Fitting an antibody Fv to a bacterial DUF4258 protein

This site mixes greasy and charged chemistry at close quarters. Leucine, isoleucine and phenylalanine side chains lie among carboxylates and arginines, across loops, helices and strands. A binder has to cover the nonpolar surface while finding partners for any polar groups it takes out of water.

The target is a bacterial DUF4258 domain-containing protein: MSPLSESGRPQSPFLSTEYFREIRERADRVRITDRWILLALQRPVAESVQQDGRIKRWVYIPEERRYLRVILLADGITVHNAFFDRRFRP

The starting Fv is: VH: QVQLVQSGGEVKKPGASVKVSCKASGYTFNDGTLSWVRQAPGQGLEWMGWILTDDSRVKYAQKVQGRVSMTIDTHTSTANMELRSLRSDDTAVYYCAKAIGRGRGGSGGVSRTVWGQGTTVTVSS VL: DVVMTQSPLSLPVTLGQPASISCRSSQSDEDELILIIRSWFQQRPGQSPRRLIYKTSNRASGVPDRFSGSGSGTDFTLKISRVEAEDVGVYYCMQLAFKIPTFGGGTKVEIK

Predicted structure:
Amino acid sequence: MSPLSESGRPQSPFLSTEYFREIRERADRVRITDRWILLALQRPVAESVQQDGRIKRWVYIPEERRYLRVILLADGITVHNAFFDRRFRP
Amino acid sequence: QVQLVQSGGEVKKPGASVKVSCKASGYTFNDGTLSWVRQAPGQGLEWMGWILTDDSRVKYAQKVQGRVSMTIDTHTSTANMELRSLRSDDTAVYYCAKAIGRGRGGSGGVSRTVWGQGTTVTVSS
Amino acid sequence: DVVMTQSPLSLPVTLGQPASISCRSSQSDEDELILIIRSWFQQRPGQSPRRLIYKTSNRASGVPDRFSGSGSGTDFTLKISRVEAEDVGVYYCMQLAFKIPTFGGGTKVEIK
């Protein structure tokens, strides 16, 4: 659940694509909080760059006992996707 | 090789408008924000705004809000910035800038920024 | 409104010596959900700027390892371990906060 912004509207503290704003409302994605995404943006345990220039970042989420993968556009600031990555090995 | 190539310099009178174009080559406009930054003679960098390439959402600097429009044409890979109601203190070099990445081959997980060559806009009566 | 205070404004250095440039953000250190990203840019005479440091301490592609960045709280620093002639130019800090980038006023580095 995203807190209200300084303007009184629920807004994330990061930029995101329209695709991401739509998919995060899915039942399997809605529990992924802005806090967890922000952790991945600021303090990832791993990072790699895809061939298309997009950036993958991983962070461990103790509450879920899972690694969260966040996909950023090439600008390194716009979130395109976020989901739990059961295949990731630190 | 990735380049941002900007339109040529312009001389304008106060009250006119200017449109500066920024064309990408060797890269597609589908991977985040493109920013416009200007620099008055002898002065520092001033951010004017960004545009998100996927849905054309914009954020403009307060100083130019209401006078600036930023657009993206994905078919031509061209970004445009229009500044209206020009004043003498709009005299500056205008840059477009975009972070890009190439993951394979050692360009690591950090954002790289490409800047256009700059477009000089001179506003004089 | 974020203010970025950069010091010094002018930095004459001897070739081969270290240089240090600091930047301070007026953004308050609050424990809340805020994305803050800090960068350093270099503008050589007559050229467009280029990014040197991303996310406080990560060197951009192609940037020599004599450049390093660090930061804590509202303060962050660019260091050049041994200044070379090609390092002449103006250096800008930049902070992205609340989705808005703000540049510092610049530091002119010149060789004595």
């Amino acid at each position: 659940m995203s807190p209200l912004s300084e303007s009184g509207r629920p807004q994330s503290p990061f930029l995101s694509t329209e695709y991401f704003r739509e998919i995060r409302e899915r039942a399997d994605r809605v529990r992924i909080t802005d806090r967890w995404i922000l952790l991945a943006l600021q303090r990832p345990v791993a990072e790699s760059v895809q061939q298309d220039g997009r950036i993958k970042r991983w962070v461990y989420i103790p509450e879920e006992r899972r690694y969260l993968r966040v996909i950023l556009l090439a600008d390194g600031i716009t979130v395109h996707n976020a989901f739990f990555d059961r295949r990731f090995r630190p | 090789q990735v380049q941002l190539v900007q339109s040529g310099g312009e001389v304008k009178k106060p009250g006119a408008s200017v449109k500066v174009s920024c064309k990408a080559s060797g890269y597609t406009f589908n991977d985040g924000t493109l920013s416009w930054v200007r620099q008055a003679p002898g002065q520092g960098l001033e951010w004017m705004g960004w545009i998100l390439t996927d849905d054309s959402r914009v954020k403009y600097a307060q100083k130019v809000q209401g006078r600036v429009s930023m657009t993206i044409d994905t078919h031509t890979s061209t970004a445009n910035m229009e500044l209206r109601s020009l004043r003498s203190d709009d005299t500056a070099v205008y840059y477009c800038a975009k972070a890009i990445g190439r993951g394979r081959g050692g360009s690591g997980g950090v954002s790289r920024t490409v800047w256009g060559q700059g477009t000089t806009v001179t506003v004089s009566s | 409104d974020v203010v970025m205070t950069q010091s010094p404004l002018s930095l004459p250095v001897t070739l081969g010596q270290p240089a240090s440039i600091s930047c301070r953000s007026s953004q308050s250190d609050e424990d809340e959900l805020i994305l803050i990203i800090r960068s350093w840019f270099q503008q050589r005479p007559g050229q467009s700027p280029r990014r040197l440091i991303y996310k406080t301490s990560n060197r951009a592609s192609g940037v020599p390892d004599r450049f390093s960045g660090s930061g804590s709280g509202t303060d962050f620093t660019l260091k050049i371990s041994r200044v070379e002639a090609e390092d002449v130019g103006v250096y800008y800090c930049m902070q992205l906060a609340f989705k808005i980038p703000t540049f510092g006023g610049g530091t002119k580095v010149e060789i004595k």

Each effect comes from comparing predicted interfaces, so structures and outcomes alike are computed rather than measured. Binder residues carry H: or L: for the heavy or light chain, and target residues have no prefix. Numbering is sequential along each chain and follows no antibody scheme.

At the start, H:Asp31 and H:Thr33 hydrogen-bond to the loop at Ala74 and Asp75, H:Trp50 rests on Leu15, and H:Asp55 pairs with Arg21. L:Leu35 lies against Phe14 and the helix bearing Leu38, Leu41 and Gln42, while L:Leu96 covers Ile77.

Trial 1 combines H:Thr33→Arg in CDR-H1 with H:Arg102→Ile in CDR-H3 and ranks far lower than the start. The threonine bonds to Asp75 through both backbone and side chain, whereas H:Arg102 only grazes Val49. The variant cannot be placed reliably. Arginine may be too long for the spot beside Asp75, despite its complementary charge.

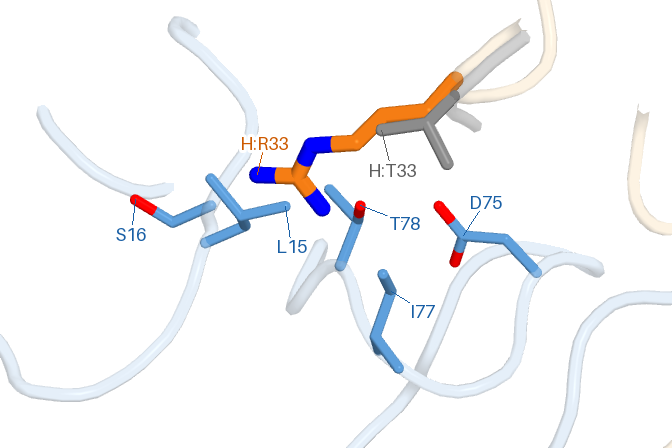
H:Thr33→Arg near Leu15, Asp75 and Ile77, with the old side chain gray, the new one orange and target residues blue. The close-ups each come from a single predicted structure, whose polar contacts are dashed; some don't hold up in repeat predictions, and the text doesn't count them.

Trial 2, with H:Arg104→His in CDR-H3 and L:Lys99→Ile in CDR-L3, ranks higher and becomes the current lead. The histidine brushes Gln51, where the arginine has no lasting partner. The isoleucine gives up lysine's bond to the Ser12 backbone and its packing on Phe14 and Leu15, only skimming Leu15, but neighbouring L:Phe98 settles onto Pro13 and Phe14. This nonpolar stretch may prefer an uncharged neighbour, though either change could be responsible.

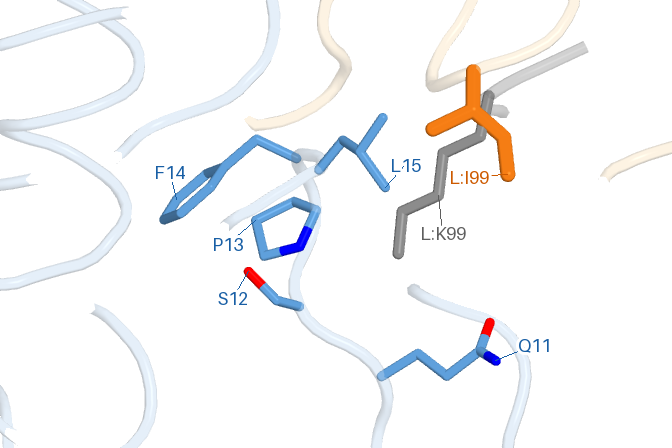
L:Lys99→Ile beside Ser12, Pro13, Phe14 and Leu15.

Trial 3 makes H:Gly32→Leu in CDR-H1, H:Asp54→Gly in CDR-H2 and L:Leu35→Val in CDR-L1. It ranks far lower, with no dependable pose. In the current lead, H:Gly32 lightly meets Leu73 and Asp75, and H:Asp54 skims Thr17 and Leu73. Leucine could crowd the glycine's site, or valine could fall short of the helix that L:Leu35 reaches.

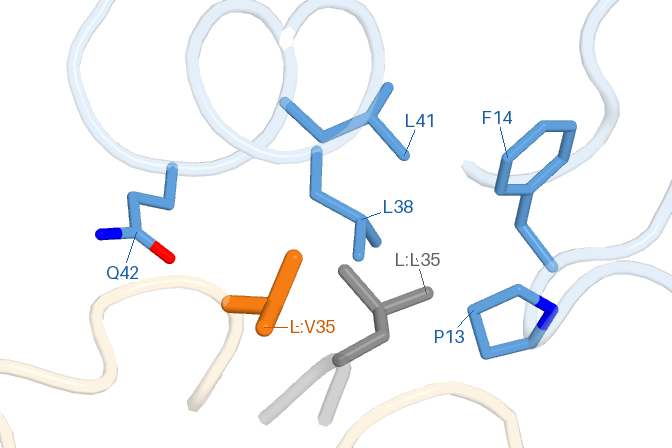
L:Leu35→Val facing Leu38, Leu41 and Gln42.

In trial 4, H:Gly109→Ala in CDR-H3, L:Leu35→Asp and L:Asn58→Asp in CDR-L2 together rank far lower. No convincing complex emerges. The glycine scarcely reaches Val49 and the asparagine has no stable contact, so the likeliest cost is burying a carboxylate against Leu38 and Leu41.

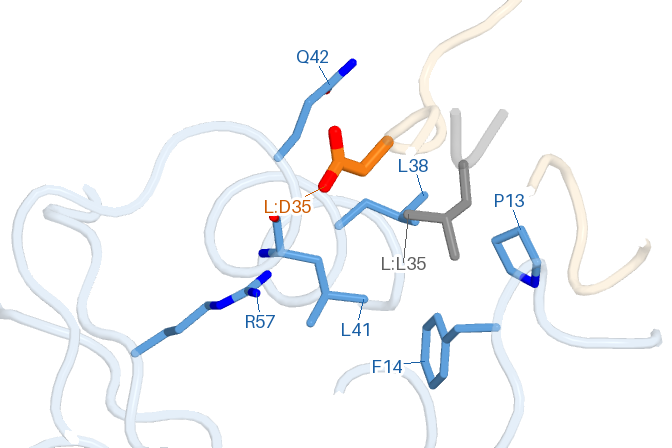
L:Leu35→Asp among Phe14, Leu38, Leu41 and Gln42.

Trial 5 introduces H:Gly32→Phe and H:Asp54→Phe, and the pair ranks far lower. Both rings find packing where contact was slight, the first on Ala74 and Asp75, the second on Thr17, Leu73 and His80. But the Fv shifts, breaking the salt bridges from L:Glu32 to Arg35 and L:Lys55 to Glu47, and the L:Ile36 backbone bond to Gln42. The heavy chain seems to gain at the light chain's expense.

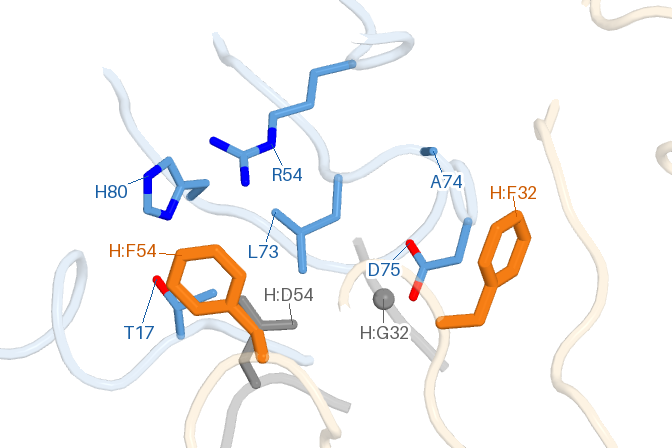
H:Gly32→Phe and H:Asp54→Phe with Thr17, Leu73, Ala74, Asp75 and His80.

Trial 6 puts H:Gly101→Ile and H:His104→Lys into CDR-H3 and ranks about the same, so neither is kept. Where glycine merely brushes Gly53 and Ala74, isoleucine lies on Ile55 and bonds backbone to backbone with Ala74. The lysine finds no steady partner. Hydrogen bonds appear at H:Asp31 and H:Asp54, while L:Phe98 leaves Phe14, perhaps offsetting the gains.

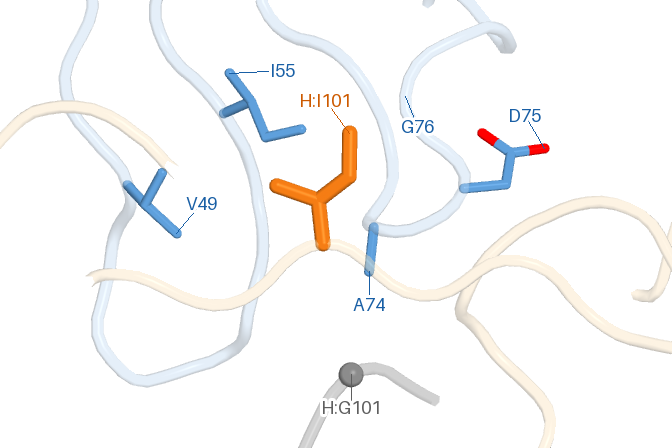
H:Gly101→Ile near Val49, Ile55 and Ala74.

Trial 7 joins H:Gly32→Ala to L:Leu96→His and L:Phe98→Leu in CDR-L3. The result ranks far lower, and its placement is uncertain. A polar imidazole may be a poor substitute for leucine against Ile77, but the set also adds a methyl near Asp75 and removes the ring from Pro13 and Phe14, so the cause stays open.

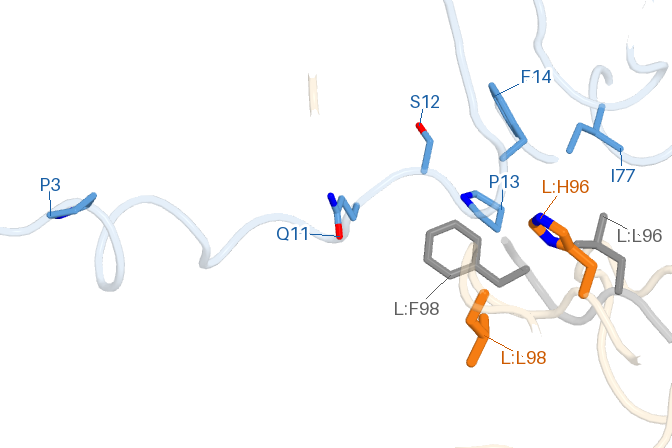
L:Leu96→His and L:Phe98→Leu with Pro13, Phe14 and Ile77.

Trial 8 repeats H:Gly101→Ile and H:His104→Lys and adds L:Phe98→Gly. It ranks higher, and all three enter the current lead. The isoleucine again engages Ile55 and Ala74, while the glycine only skims Ser12 through Leu15. The pose moves, bringing H:Thr33 onto Leu15 and H:Leu52 onto Thr17 as CDR-L1 loses contacts with Arg35 and Gln42. Only L:Phe98→Gly separates this from trial 6, so it earns the credit in this setting, possibly by freeing the Fv to reseat.

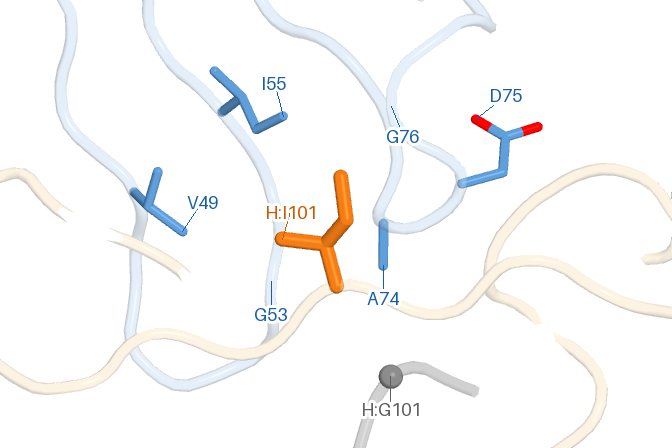
H:Gly101→Ile with Gly53, Ile55, Ala74 and Asp75.

In trial 9, H:Asp54→Ser, H:Gly103→Ser in CDR-H3 and L:Ile36→Val in CDR-L1 leave the rank essentially unchanged and are dropped. H:Ser103 firms up a light contact with Val49, H:Ser54 stays marginal near Leu73, and the valine loses a faint touch on Gln42. These look like small exchanges at the rim.

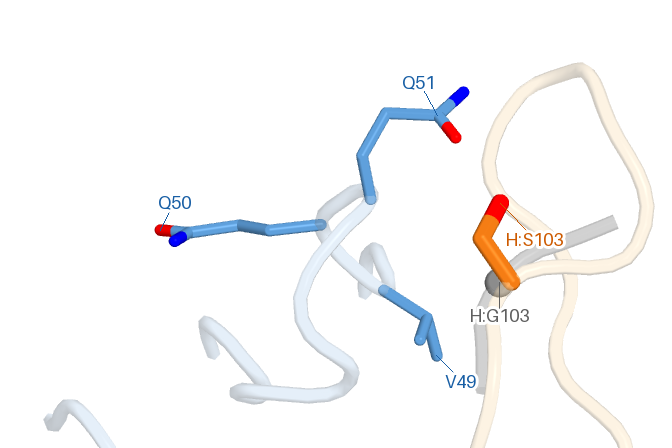
H:Gly103→Ser alongside Val49, Gln50 and Gln51.

Trial 10 pairs H:Arg102→Ile with L:Ile36→Phe and ranks about level with the current lead, which stays. Arginine's glancing contacts around Gln51 and Asp52 vanish, phenylalanine grazes Gln42 just as isoleucine does, and H:Thr33 slips off Leu15. Tolerance of H:Ile102 here points to H:Thr33→Arg as the trouble in trial 1, although the background differs.

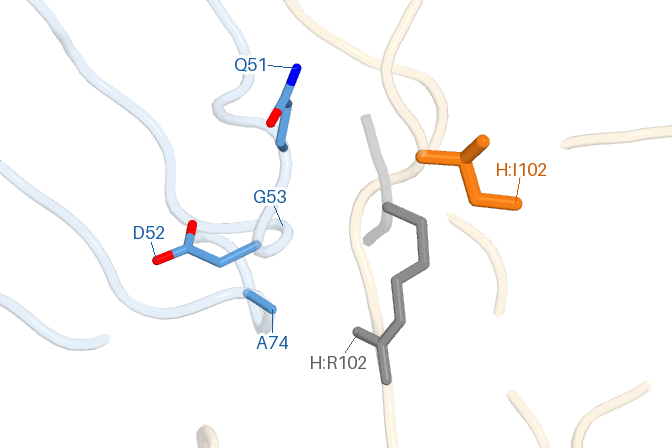
H:Arg102→Ile near Gln51, Asp52, Gly53 and Ala74.

With H:Ile101→Leu and L:Leu96→Gly, trial 11 ranks far lower and yields no trustworthy pose. Glycine removes the side chain covering Ile77, a plausible cause. Leucine's different branching might also disturb the fit on Ile55.

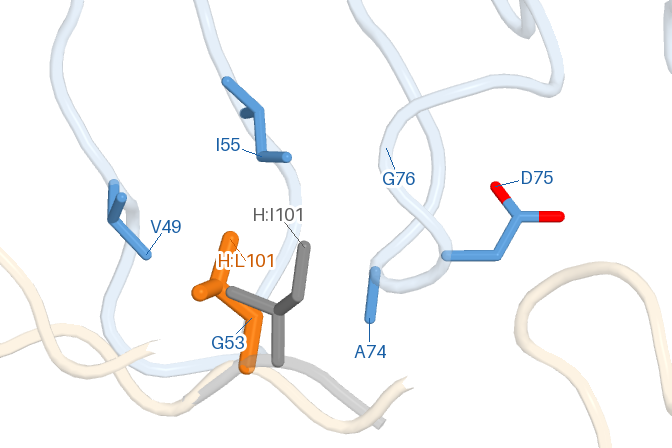
H:Ile101→Leu beside Val49, Ile55 and Ala74.

Trial 12 brings in H:Leu52→Phe in CDR-H2, H:Ile101→Phe and L:Ile37→Thr in CDR-L1, and ranks far lower. Rings replace aliphatic side chains lying on Thr17 and Thr78 and on Ile55, and a hydroxyl arrives near Ile77. Without a reliable pose, the contacts cannot show which matters.

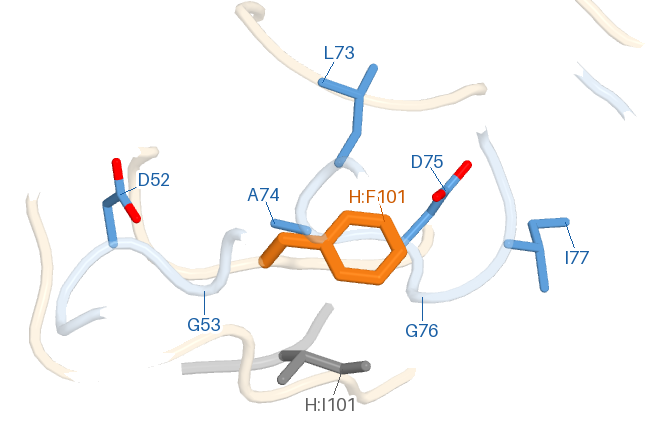
H:Ile101→Phe near Gly53, Ala74, Asp75 and Gly76.

Trial 13 consists of H:Gly32→Leu, H:Trp50→Phe in CDR-H2 and L:Leu35→His. It too ranks far lower. In a shifted pose H:Leu32 reaches Thr78, but the smaller aromatic loses Leu15 and H:Asp31 lets go of Ala74 and Asp75. The histidine keeps Leu41 while losing Phe14, Gln42 and a backbone bond to Pro13. New packing by L:Leu33 on the helix apparently cannot repay such widespread losses.

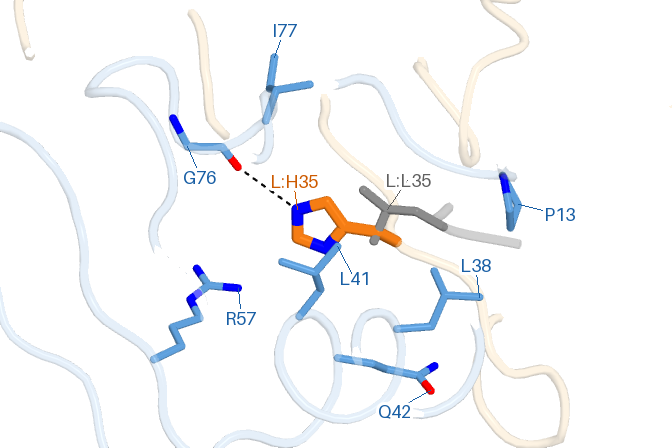
L:Leu35→His with Pro13, Leu38, Leu41 and Gln42.

Trial 14 places H:Ala99→Arg and H:Ile101→Tyr in CDR-H3, with little effect on rank, and the current lead stands. Arginine lies against Asp75 and Ile77, where alanine hardly reaches the loop. Tyrosine keeps the Ile55 and Ala74 contacts, meets Gly76 and hydrogen-bonds to Glu47, while H:Asp31 loses its backbone bond to Asp75. Since tyrosine fits, bulk at this position is unlikely by itself to explain trial 12.

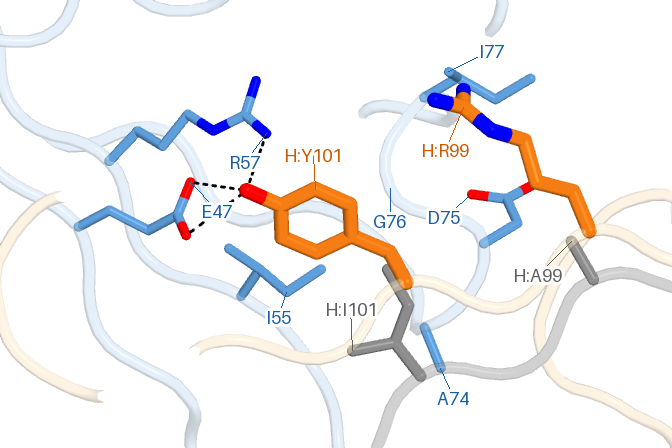
H:Ala99→Arg and H:Ile101→Tyr with Glu47, Ile55, Asp75 and Ile77.

Trial 15 makes H:Arg57→Lys in CDR-H2 and L:Ile99→Lys, and ranks lower. H:Lys57 loses arginine's bond to the Ser16 backbone and its packing on Arg21, yet keeps a positive charge beside that residue. L:Lys99 retains Phe14 and Leu15 and adds Ser12, but returns a charge to a greasy patch. That reading agrees with trial 2, though neither trial isolates it.

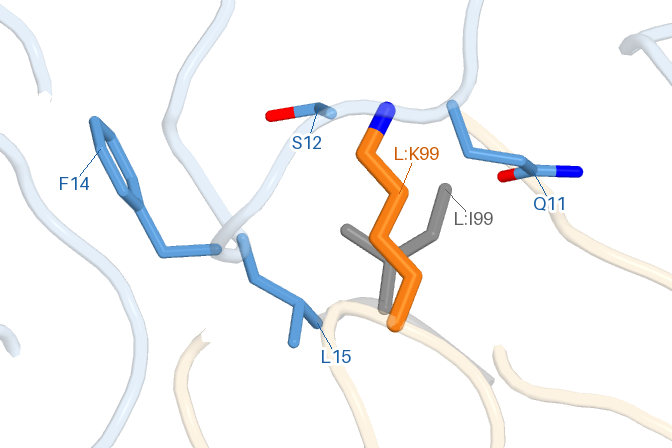
L:Ile99→Lys beside Gln11, Ser12, Phe14 and Leu15.

In trial 16, H:Gly32→Arg with L:Ile34→Val in CDR-L1 ranks far lower, leaving the pose unresolved. Valine trims a side chain that rests on Pro13, and arginine adds considerable bulk near Leu73 and Asp75. CDR-H1 may need glycine's small size or backbone freedom here.

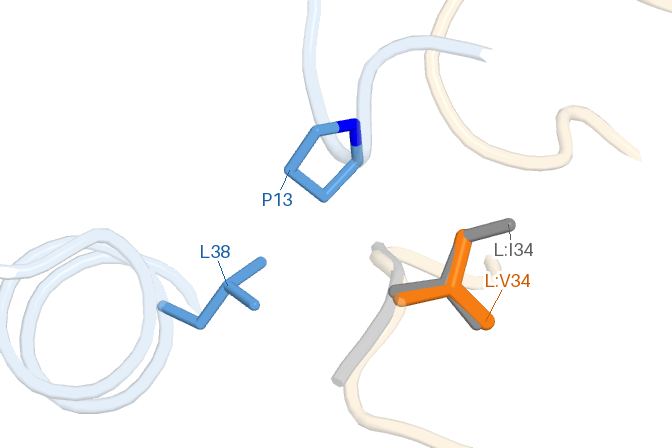
L:Ile34→Val near Pro13 and Leu38.

Trial 17 combines H:Thr33→His with H:Val110→Asn in CDR-H3 and ranks higher, taking over as the current lead. Histidine preserves threonine's hydrogen bonding to Asp75 and its Leu15 contact, and adds packing on Asp75 and Ile77. Nearby, H:Ala99 closes on Asp75, H:Asp55 pairs with Arg21 and H:Asp54 takes over its bond to the Glu18 backbone, while H:Leu52 leaves Thr17 and Thr78. Neither valine nor asparagine steadily contacts the target, so the compact, hydrogen-bonding ring is the likelier contributor, though it is not tested alone.

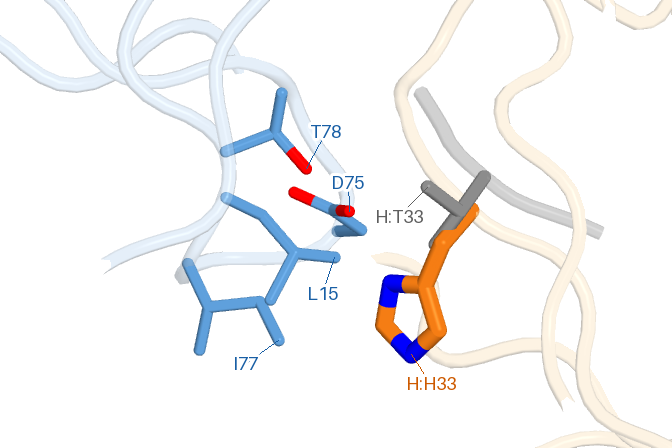
H:Thr33→His among Leu15, Asp75, Ile77 and Thr78.

Trial 18, with H:Val58→Thr in CDR-H2 and H:Ile100→Gly in CDR-H3, ranks much the same and is not carried forward. The first position stays clear of the target, and the second only brushes the Ala74 loop. H:Asp31 rearranges, gaining a salt bridge to Arg54 but losing its backbone bond to Asp75, in what looks like an even trade.

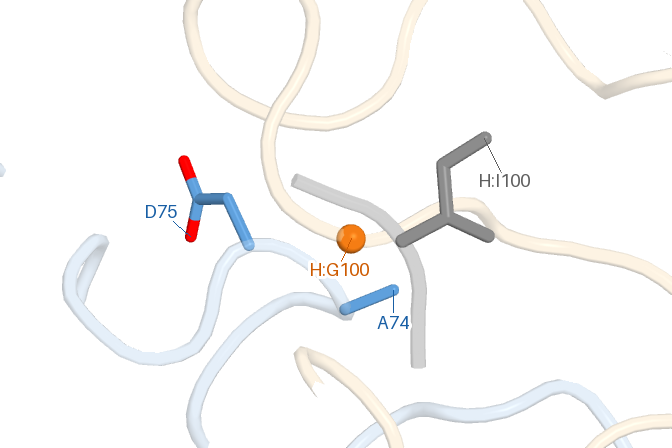
H:Ile100→Gly next to Ala74 and Asp75.

The best design overall comes from trial 17: VH: QVQLVQSGGEVKKPGASVKVSCKASGYTFNDGHLSWVRQAPGQGLEWMGWILTDDSRVKYAQKVQGRVSMTIDTHTSTANMELRSLRSDDTAVYYCAKAIIRGKGGSGGNSRTVWGQGTTVTVSS VL: DVVMTQSPLSLPVTLGQPASISCRSSQSDEDELILIIRSWFQQRPGQSPRRLIYKTSNRASGVPDRFSGSGSGTDFTLKISRVEAEDVGVYYCMQLAGIIPTFGGGTKVEIK

It carries H:Thr33→His, H:Gly101→Ile, H:Arg104→Lys, H:Val110→Asn, L:Phe98→Gly and L:Lys99→Ile. It ranks far higher than the start, and its interface is predicted with confidence.

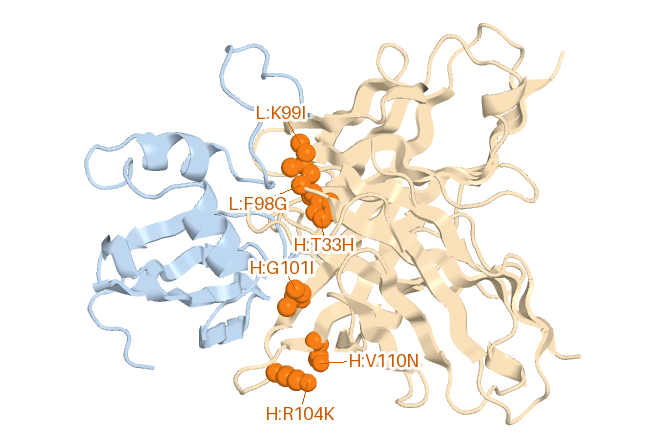
The whole final complex, with the target pale blue, the binder pale orange and side chains that differ from the start as orange spheres.

The predictions favor a binder that holds the loop from Ala74 to Ile77 with both hydrogen bonds and close packing. H:His33 supplies a compact polar ring at Asp75, H:Asp31 and H:Ile101 pair with the loop's backbone, and L:Leu96 covers Ile77. Around this they favor nonpolar side chains: H:Trp50 and H:Leu52 on Leu15, L:Ile99 on Phe14 and Leu15 with glycine preceding it, and L:Leu35 on Leu41 and Gln42. Ile55 accepts either isoleucine or tyrosine from CDR-H3. At the edges, H:Asp55 and L:Lys55 complement Arg21 and Glu47, and H:Arg57 lies along Arg21.

The predictions disfavor designs that replace H:Gly32, put smaller or polar residues in place of L:Leu35 or L:Leu96, or have arginine where H:His33 sits, although each warning rests on combined changes. Extra contact at the rim brings no clear predicted gain, and added bulk is best avoided where it pulls another part of the Fv off the target.